# Fitting a minibinder to a helical patch on a DUF559 protein

The site on this DUF559 domain-containing protein from Bacteroidota posed a problem of mixed chemistry. Its helices presented leucine, valine and methionine side chains close to glutamines, charged residues and an exposed stretch of backbone. A binder had to cover the nonpolar surface while leaving those polar groups either paired or in water.

The target sequence: MQQKTNPHASLGAQNSPLPEGCPKDGVLKNILQKDIIINGTTLKLTPITNLPYQPRLKERAKALRQAGNLPEVLFWMQITKKRFHKIDFDRQRIIGNYIVDFYIKKLGLVIEIDGCSHDDKQAYDKLREDYLISLGLKVYRISVDDVMKQMDFVIMGLEKYIIAEYGIIPP

The starting minibinder, 72 residues long: MTRLERRVRLTKNAVLRLARRLGEPDVRFEETPDSPDTATLRVRPAGDTFDLRIPASGDNSDVTLEGLPPRR

Predicted structure:
């Protein structure tokens, strides 16, 4: 008895930057796809297609990109401009009725910067996470304290997580 | 030192630590005390300038940013 608030149709081109990085047909996409390598490990790319999109959230997502909080901005500064292993991150990406902090398209990976939360926020966060998981996404949470005090630990933890979840182990 | 002054100092140190990590050691700050409980810290890296609104109470998630360009 589950009701998804989003239609099955995805506006993939609307949810992502278009020109240079826009994928073509599935066949050409497979031929032209570049490997992503973290610390010598090649990643298995698992993009999620047909993600729900709510066009009316477009202006809110734009506003959130202009007014982020300090931990999100500090993390963004570390990973923007392909600084994290040449990986592109979307910031404040719309997925269904939610706007997520960071999103790696090629992995289907949502990254959330978590601070202390109130009880109502915890219930909301659980519903949000369950929805994202129901779409086939993975959710990785980074603590505000680590971003503020131990960014090297944040970067290493993210590397280890991505390698563990997406790494291709050679025979 | 006041609670607000401590929060501003800690915020400056966090930004400087990350700027050094990015190879931008010449970050500059400009403080404006907005009230006894809130300050604005303007951050001038080599790239984009942005403002941080720093409340005396709360945690680092309550430090908010204004003026970040939306592009990228």
């Amino acid at each position: 008895m589950q009701q998804k608030t989003n239609p099955h149709a995805s506006l993939g081109a609307q949810n992502s930057p278009l020109p240079e990085g826009c994928p073509k047909d599935g066949v050409l996409k497979n031929i032209l796809q570049k490997d992503i390598i973290i610390n010598g490990t090649t990643l298995k790319l698992t993009p999620i297609t047909n993600l729900p999109y709510q066009p009316r959230l477009k202006e809110r997502a734009k506003a959130l990109r202009q007014a982020g909080n300090l931990p999100e901005v500090l993390f963004w500064m570390q990973i923007t401009k392909k600084r994290f292993h040449k990986i592109d991150f979307d910031r404040q990406r719309i997925i269904g009725n939610y706007i997520v902090d960071f999103y790696i398209k090629k992995l289907g990976l949502v990254i959330e910067i978590d601070g202390c939360s109130h009880d109502d926020k915890q219930a909301y966060d659980k519903l949000r996470e369950d929805y994202l998981i129901s779409l086939g996404l993975k959710v990785y949470r980074i603590s505000v304290d680590d971003v503020m005090k131990q960014m090297d630990f944040v970067i290493m933890g993210l590397e280890k997580y991505i390698i563990a979840e997406y790494g291709i182990i050679p025979p | 030192m006041t609670r607000l002054e401590r929060r501003v100092r800690l915020t400056k140190n966090a930004v400087l630590r990350l700027a050094r990590r990015l190879g931008e050691p010449d970050v500059r700050f400009e403080e404006t005390p907005d009230s006894p409980d809130t300050a604005t810290l303007r951050v001038r890296p080599a790239g984009d300038t942005f403002d941080l609104r720093i409340p005396a109470s709360g945690d680092n998630s309550d430090v908010t940013l204004e003026g970040l360009p939306p592009r990228r």

All structures and outcomes here were computed, and none was tested by experiment. Each variant carried one binder edit and was compared with the best design so far.

In the starting model, the binder's first helix lay against target L70, L74, Q78 and M151. Its third strand met target L70 and M77, and a following loop made backbone hydrogen bonds with target G68 and L70.

## 1. T11->W

Binder T11, in the first helix, rested against target L70. With tryptophan there, the variant ranked lower than the start. It had no reliable placement on the target, possibly because the indole was too large for the space.

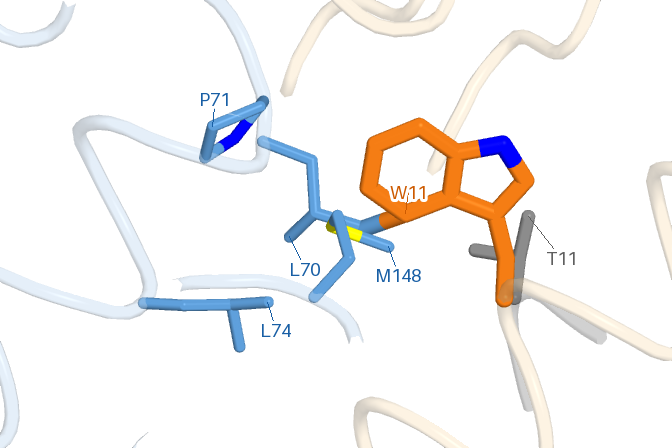
T11->W with target L70, P71, L74 and M148, showing the old side chain in gray, the new one in orange and target residues in blue. Only one of the repeated predictions is pictured each time, with dashes for its possible hydrogen bonds; the text follows the consensus of the predictions, so the two can differ.

## 2. R72->L

The binder's C-terminal residue, R72, lay against target K81. Leucine was predicted to be deleterious. The binding mode became uncertain, leaving no contacts to explain the loss, although a chain end may suit a polar residue better.

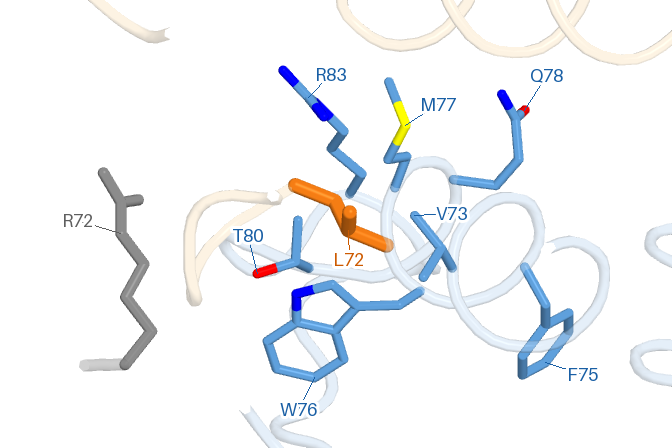
R72->L superimposed on the earlier design's pose, with target residues including W76, M77, T80 and R83.

## 3. T11->I

Isoleucine replaced binder T11, the threonine beside target L70. This variant ranked about level with the start and was not kept. I11 still touched target L70, while binder L68 lost contact with target Q66. Read alongside the tryptophan result, this suggested that size mattered more here than the hydroxyl.

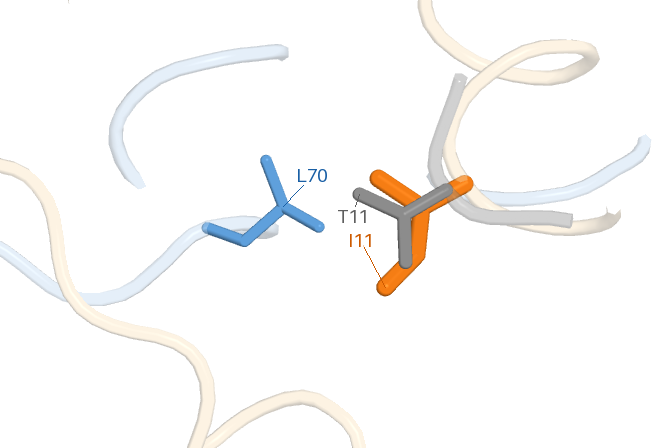
T11->I beside target L70.

## 4. R17->Q

Binder R17, in the first helix, only grazed target M148. Glutamine made the design less likely to bind, by the model. No dependable pose emerged, and so light an original contact did not readily account for the loss.

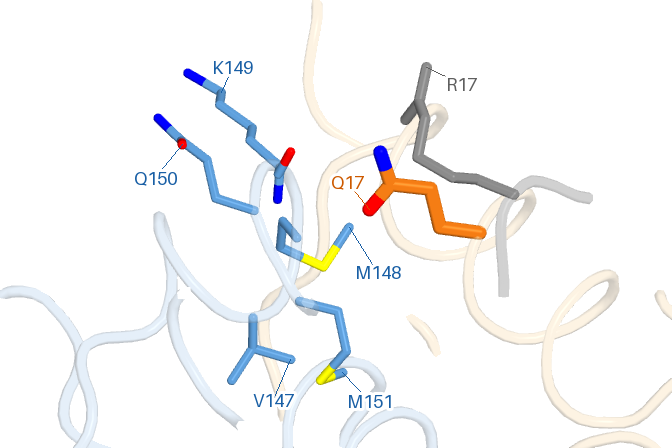
R17->Q overlaid on the earlier design's pose, near target V147 through M151.

## 5. P45->V

P45, in the binder's second strand, had no consistent contact with the target. The valine variant ranked higher and became the best design so far.

V45 itself only brushed target M77, but other contacts changed. Binder D48 gained a salt bridge to target K81 and touched M77, while binder F50 lost its contact with that methionine. Binder R21 also reached target I155. Valine favors strands and supplies the backbone NH that proline lacks, so the benefit may have come from a more regular strand that positioned its neighbors better.

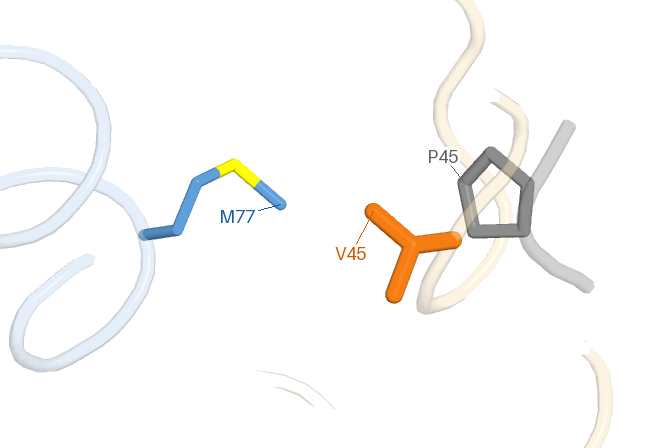
P45->V next to target M77.

## 6. R72->K

With V45 in place, binder R72 no longer held a steady target contact. Exchanging it for lysine was predicted to be neutral, and arginine stayed. K72 lightly touched target K81, and binder F50 regained target M77. One long, positive side chain apparently served as well as another at the terminus.

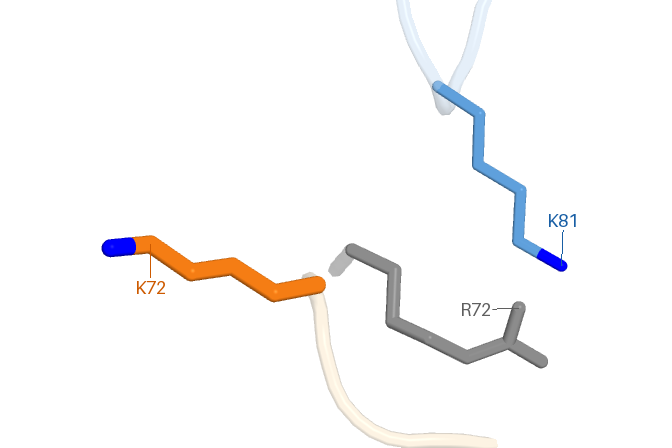
R72->K with target K81.

## 7. L52->Y

Binder L52 extended from the third strand to target L70. Tyrosine ranked far lower, and the complex could not be modelled with confidence. A rigid ring tipped with a hydroxyl probably fitted poorly into a nonpolar space that had accommodated leucine.

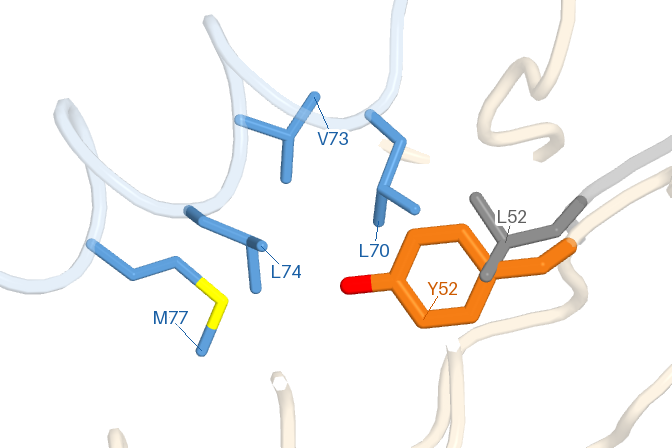
L52->Y among target L70, V73, L74 and M77.

## 8. D59->A

D59 sat in a binder loop without a regular partner on the target. Alanine left the ranking essentially unchanged and was not carried forward. It found no partner either, suggesting that the carboxylate had contributed little to the interface.

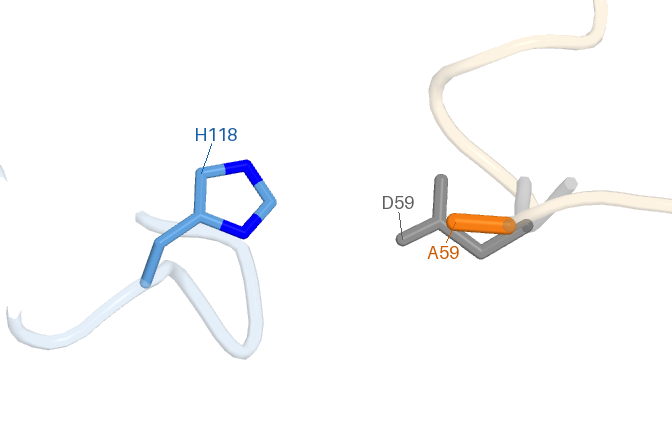
D59->A with target H118.

## 9. F50->E

In the best design so far, F50 on the binder's third strand leaned on target V73. By the model, the glutamate variant was far less likely to bind. Its position on the target was unresolved. The likely cost was trading an aromatic surface for a charge that would have to shed water beside nonpolar residues.

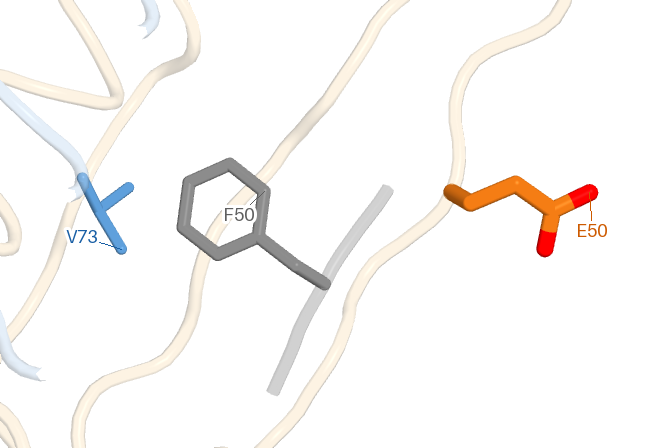
F50->E placed on the earlier design's pose, beside target V73.

## 10. L18->M

Binder L18, in the first helix, contacted target L74, M77 and Q78. Methionine was predicted to be strongly beneficial, and this variant, which also carried V45, became the best design so far.

M18 kept those neighbors, reached target M151 and made a backbone hydrogen bond to target Q78. The pose shifted, bringing binder L22 onto target M77 and binder N60 onto target L70, while binder R21, D48 and L52 gave up some packing. The longer, unbranched side chain plausibly let this position bridge two helical segments of the target.

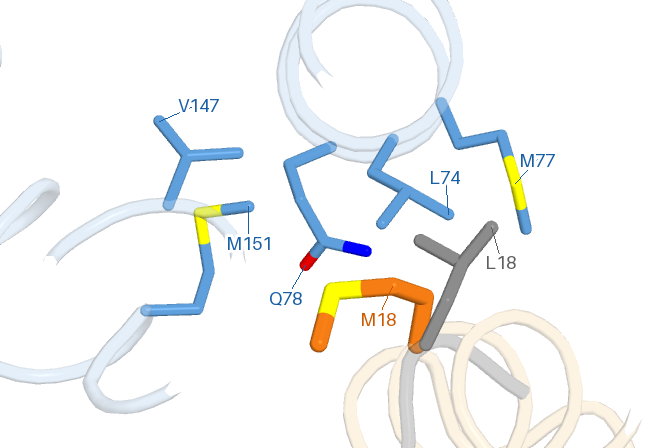
L18->M surrounded by target L74, M77, Q78, V147 and M151.

## 11. R17->E

Binder R17 now formed a hydrogen bond to the backbone of target M148. Reversing its charge with glutamate gave about the same rank, so arginine was retained. E17 made no lasting target contact, but the binder moved and its A14 met target L74. The hydrogen bond therefore seemed dispensable, and the glutamine result, obtained in the starting design, remained unexplained.

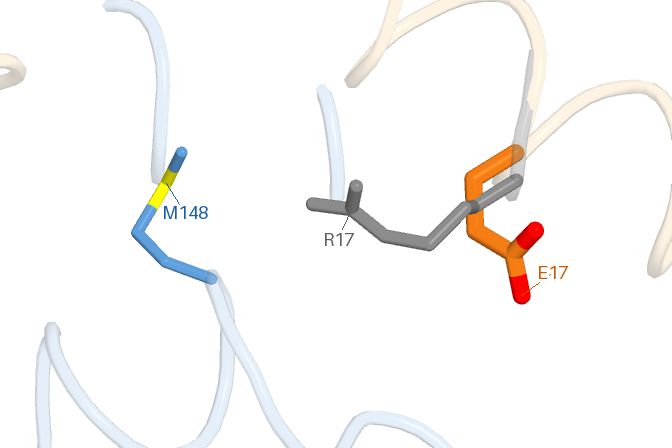
R17->E near target M148.

## 12. A19->Y

A19, in the binder's first helix, just reached target M77. Tyrosine was predicted to be strongly deleterious. Although Y19 packed against that methionine, the helix moved toward target M148 and K149. Binder M18 lost target M151, and binder A46 and D48 lost their hydrogen bond and salt bridge to target K81. The ring seemed to have levered the binder out of position.

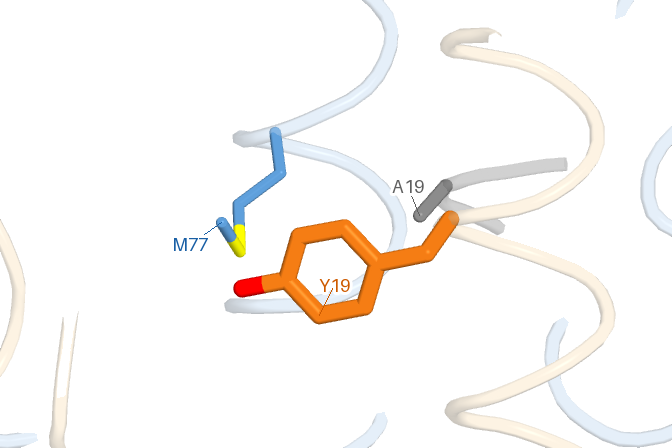
A19->Y against target M77.

## 13. R21->L

From the first helix, binder R21 made a hydrogen bond to target Q78 and a salt bridge to target D152, while lying along target M151 and I155. Leucine made binding far less likely, by the model. In an altered pose, L21 touched target Q78 and M151 but could form neither polar interaction. Arginine's reach and charged tip probably both mattered.

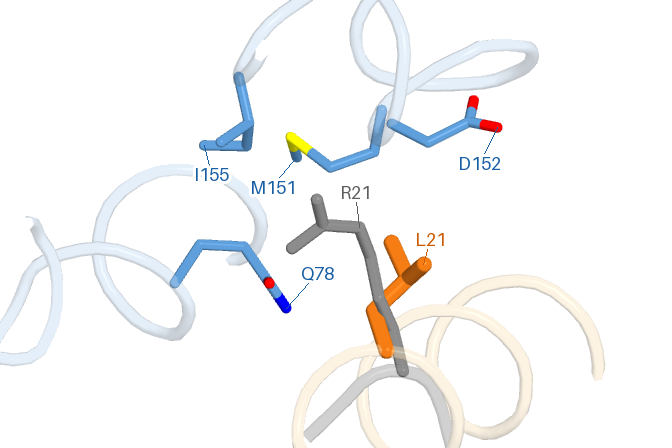
R21->L with target Q78, M151, D152 and I155.

## 14. V15->S

Binder V15, also in the first helix, made only glancing contact with target L74 and M77. The serine variant ranked far lower. S15 still skimmed target L74, but the pose changed, separating binder M18 from target M151, binder A46 from target K81 and binder N60 from target L70. Valine may have braced the helix in a way that a small polar residue could not.

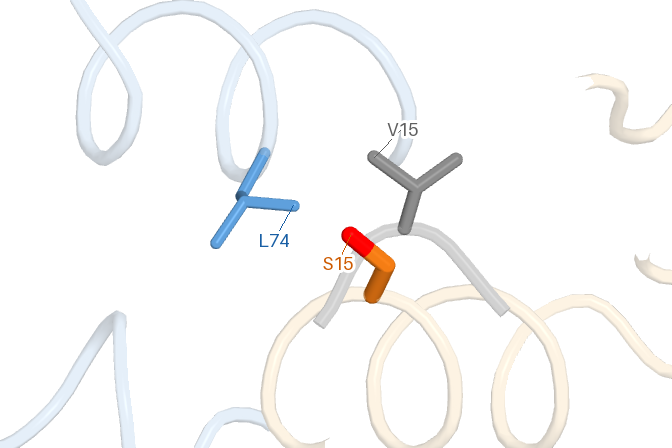
V15->S beside target L74.

## 15. E5->Q

Binder E5, early in the first helix, had no persistent target contact. Glutamine was predicted to be neutral and was not adopted. The pose moved, yet Q5 also stayed clear of the target, so the charge here probably mattered little.

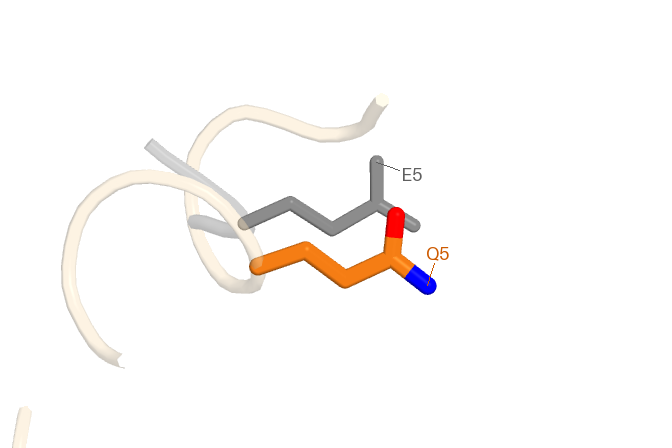
E5->Q, with no target residue near enough to be drawn.

## 16. L65->T

Binder loop residue L65 touched target G68 and V73 and shared a backbone hydrogen bond with that glycine. Threonine was about as likely to bind, by the model, and leucine remained. T65 preserved all these interactions, while binder L68 picked up target V73 and W76 in a shifted pose. The tolerance may reflect an attachment made mainly through the backbone.

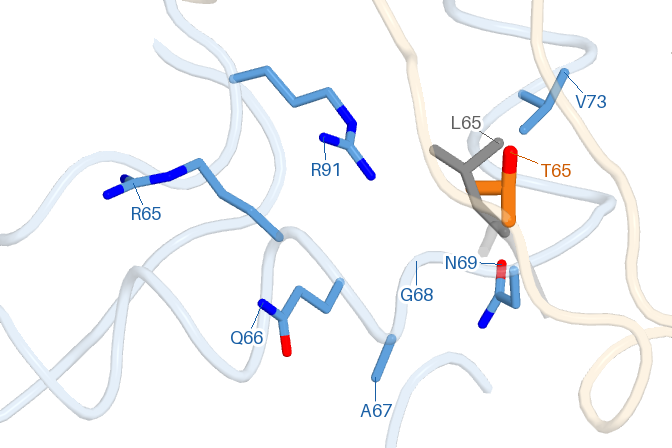
L65->T with target R65 through N69, V73 and R91.

## 17. M18->F

Binder M18 spanned target L74, M77, Q78 and M151. With phenylalanine in its place, the design ranked far lower. F18 contacted target L74, V147 and M151 but no longer M77 or Q78. As the binder moved, its L22 lost target M77, its A46 lost target K81, and its F50 slid from target V73 to M77. Since methionine outranked both leucine and phenylalanine, flexible reach seemed more useful here than bulk.

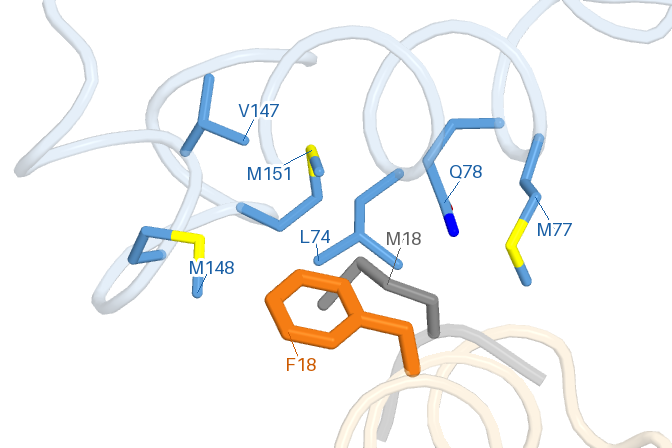
M18->F among target L74, M77, Q78, V147, M148 and M151.

## The best design and what the predictions favored

The best design overall was variant 10, which combined P45->V with L18->M and ranked far higher than the start, with a confidently predicted interface.

Its sequence: MTRLERRVRLTKNAVLRMARRLGEPDVRFEETPDSPDTATLRVRVAGDTFDLRIPASGDNSDVTLEGLPPRR

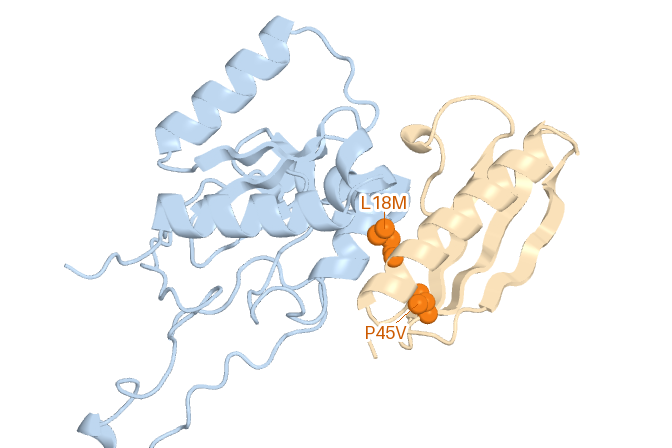
The whole final complex, with the target in pale blue, the binder in pale orange and the side chains from P45->V and L18->M as orange spheres.

The predictions favored a helix carrying a flexible nonpolar side chain at binder position 18, where methionine connected target L74, M77 and Q78 with M151. At binder position 21 they favored arginine, which paired with target Q78 and D152. Binder L22 extended the contact to target R83, though it was never varied.

In the binder's strands, the preferred residues were valine over proline at 45, phenylalanine over glutamate at 50 and leucine over tyrosine at 52. Polar interactions flanked this surface, with binder A46 and D48 engaging target K81, and the backbones of binder V63 and L65 pairing with target L70 and G68. Binder positions 5, 59 and 65 tolerated the edits tried, while 17 and 72 gave mixed results in different backgrounds.

Elsewhere on the binder's helix, the predictions favored compact side chains: threonine or isoleucine at 11, valine at 15 and alanine at 19. They argued against large aromatic rings at 11, 18, 19 and 52, a negative charge at 50, a small polar residue at 15, and a shorter, purely nonpolar residue at 21.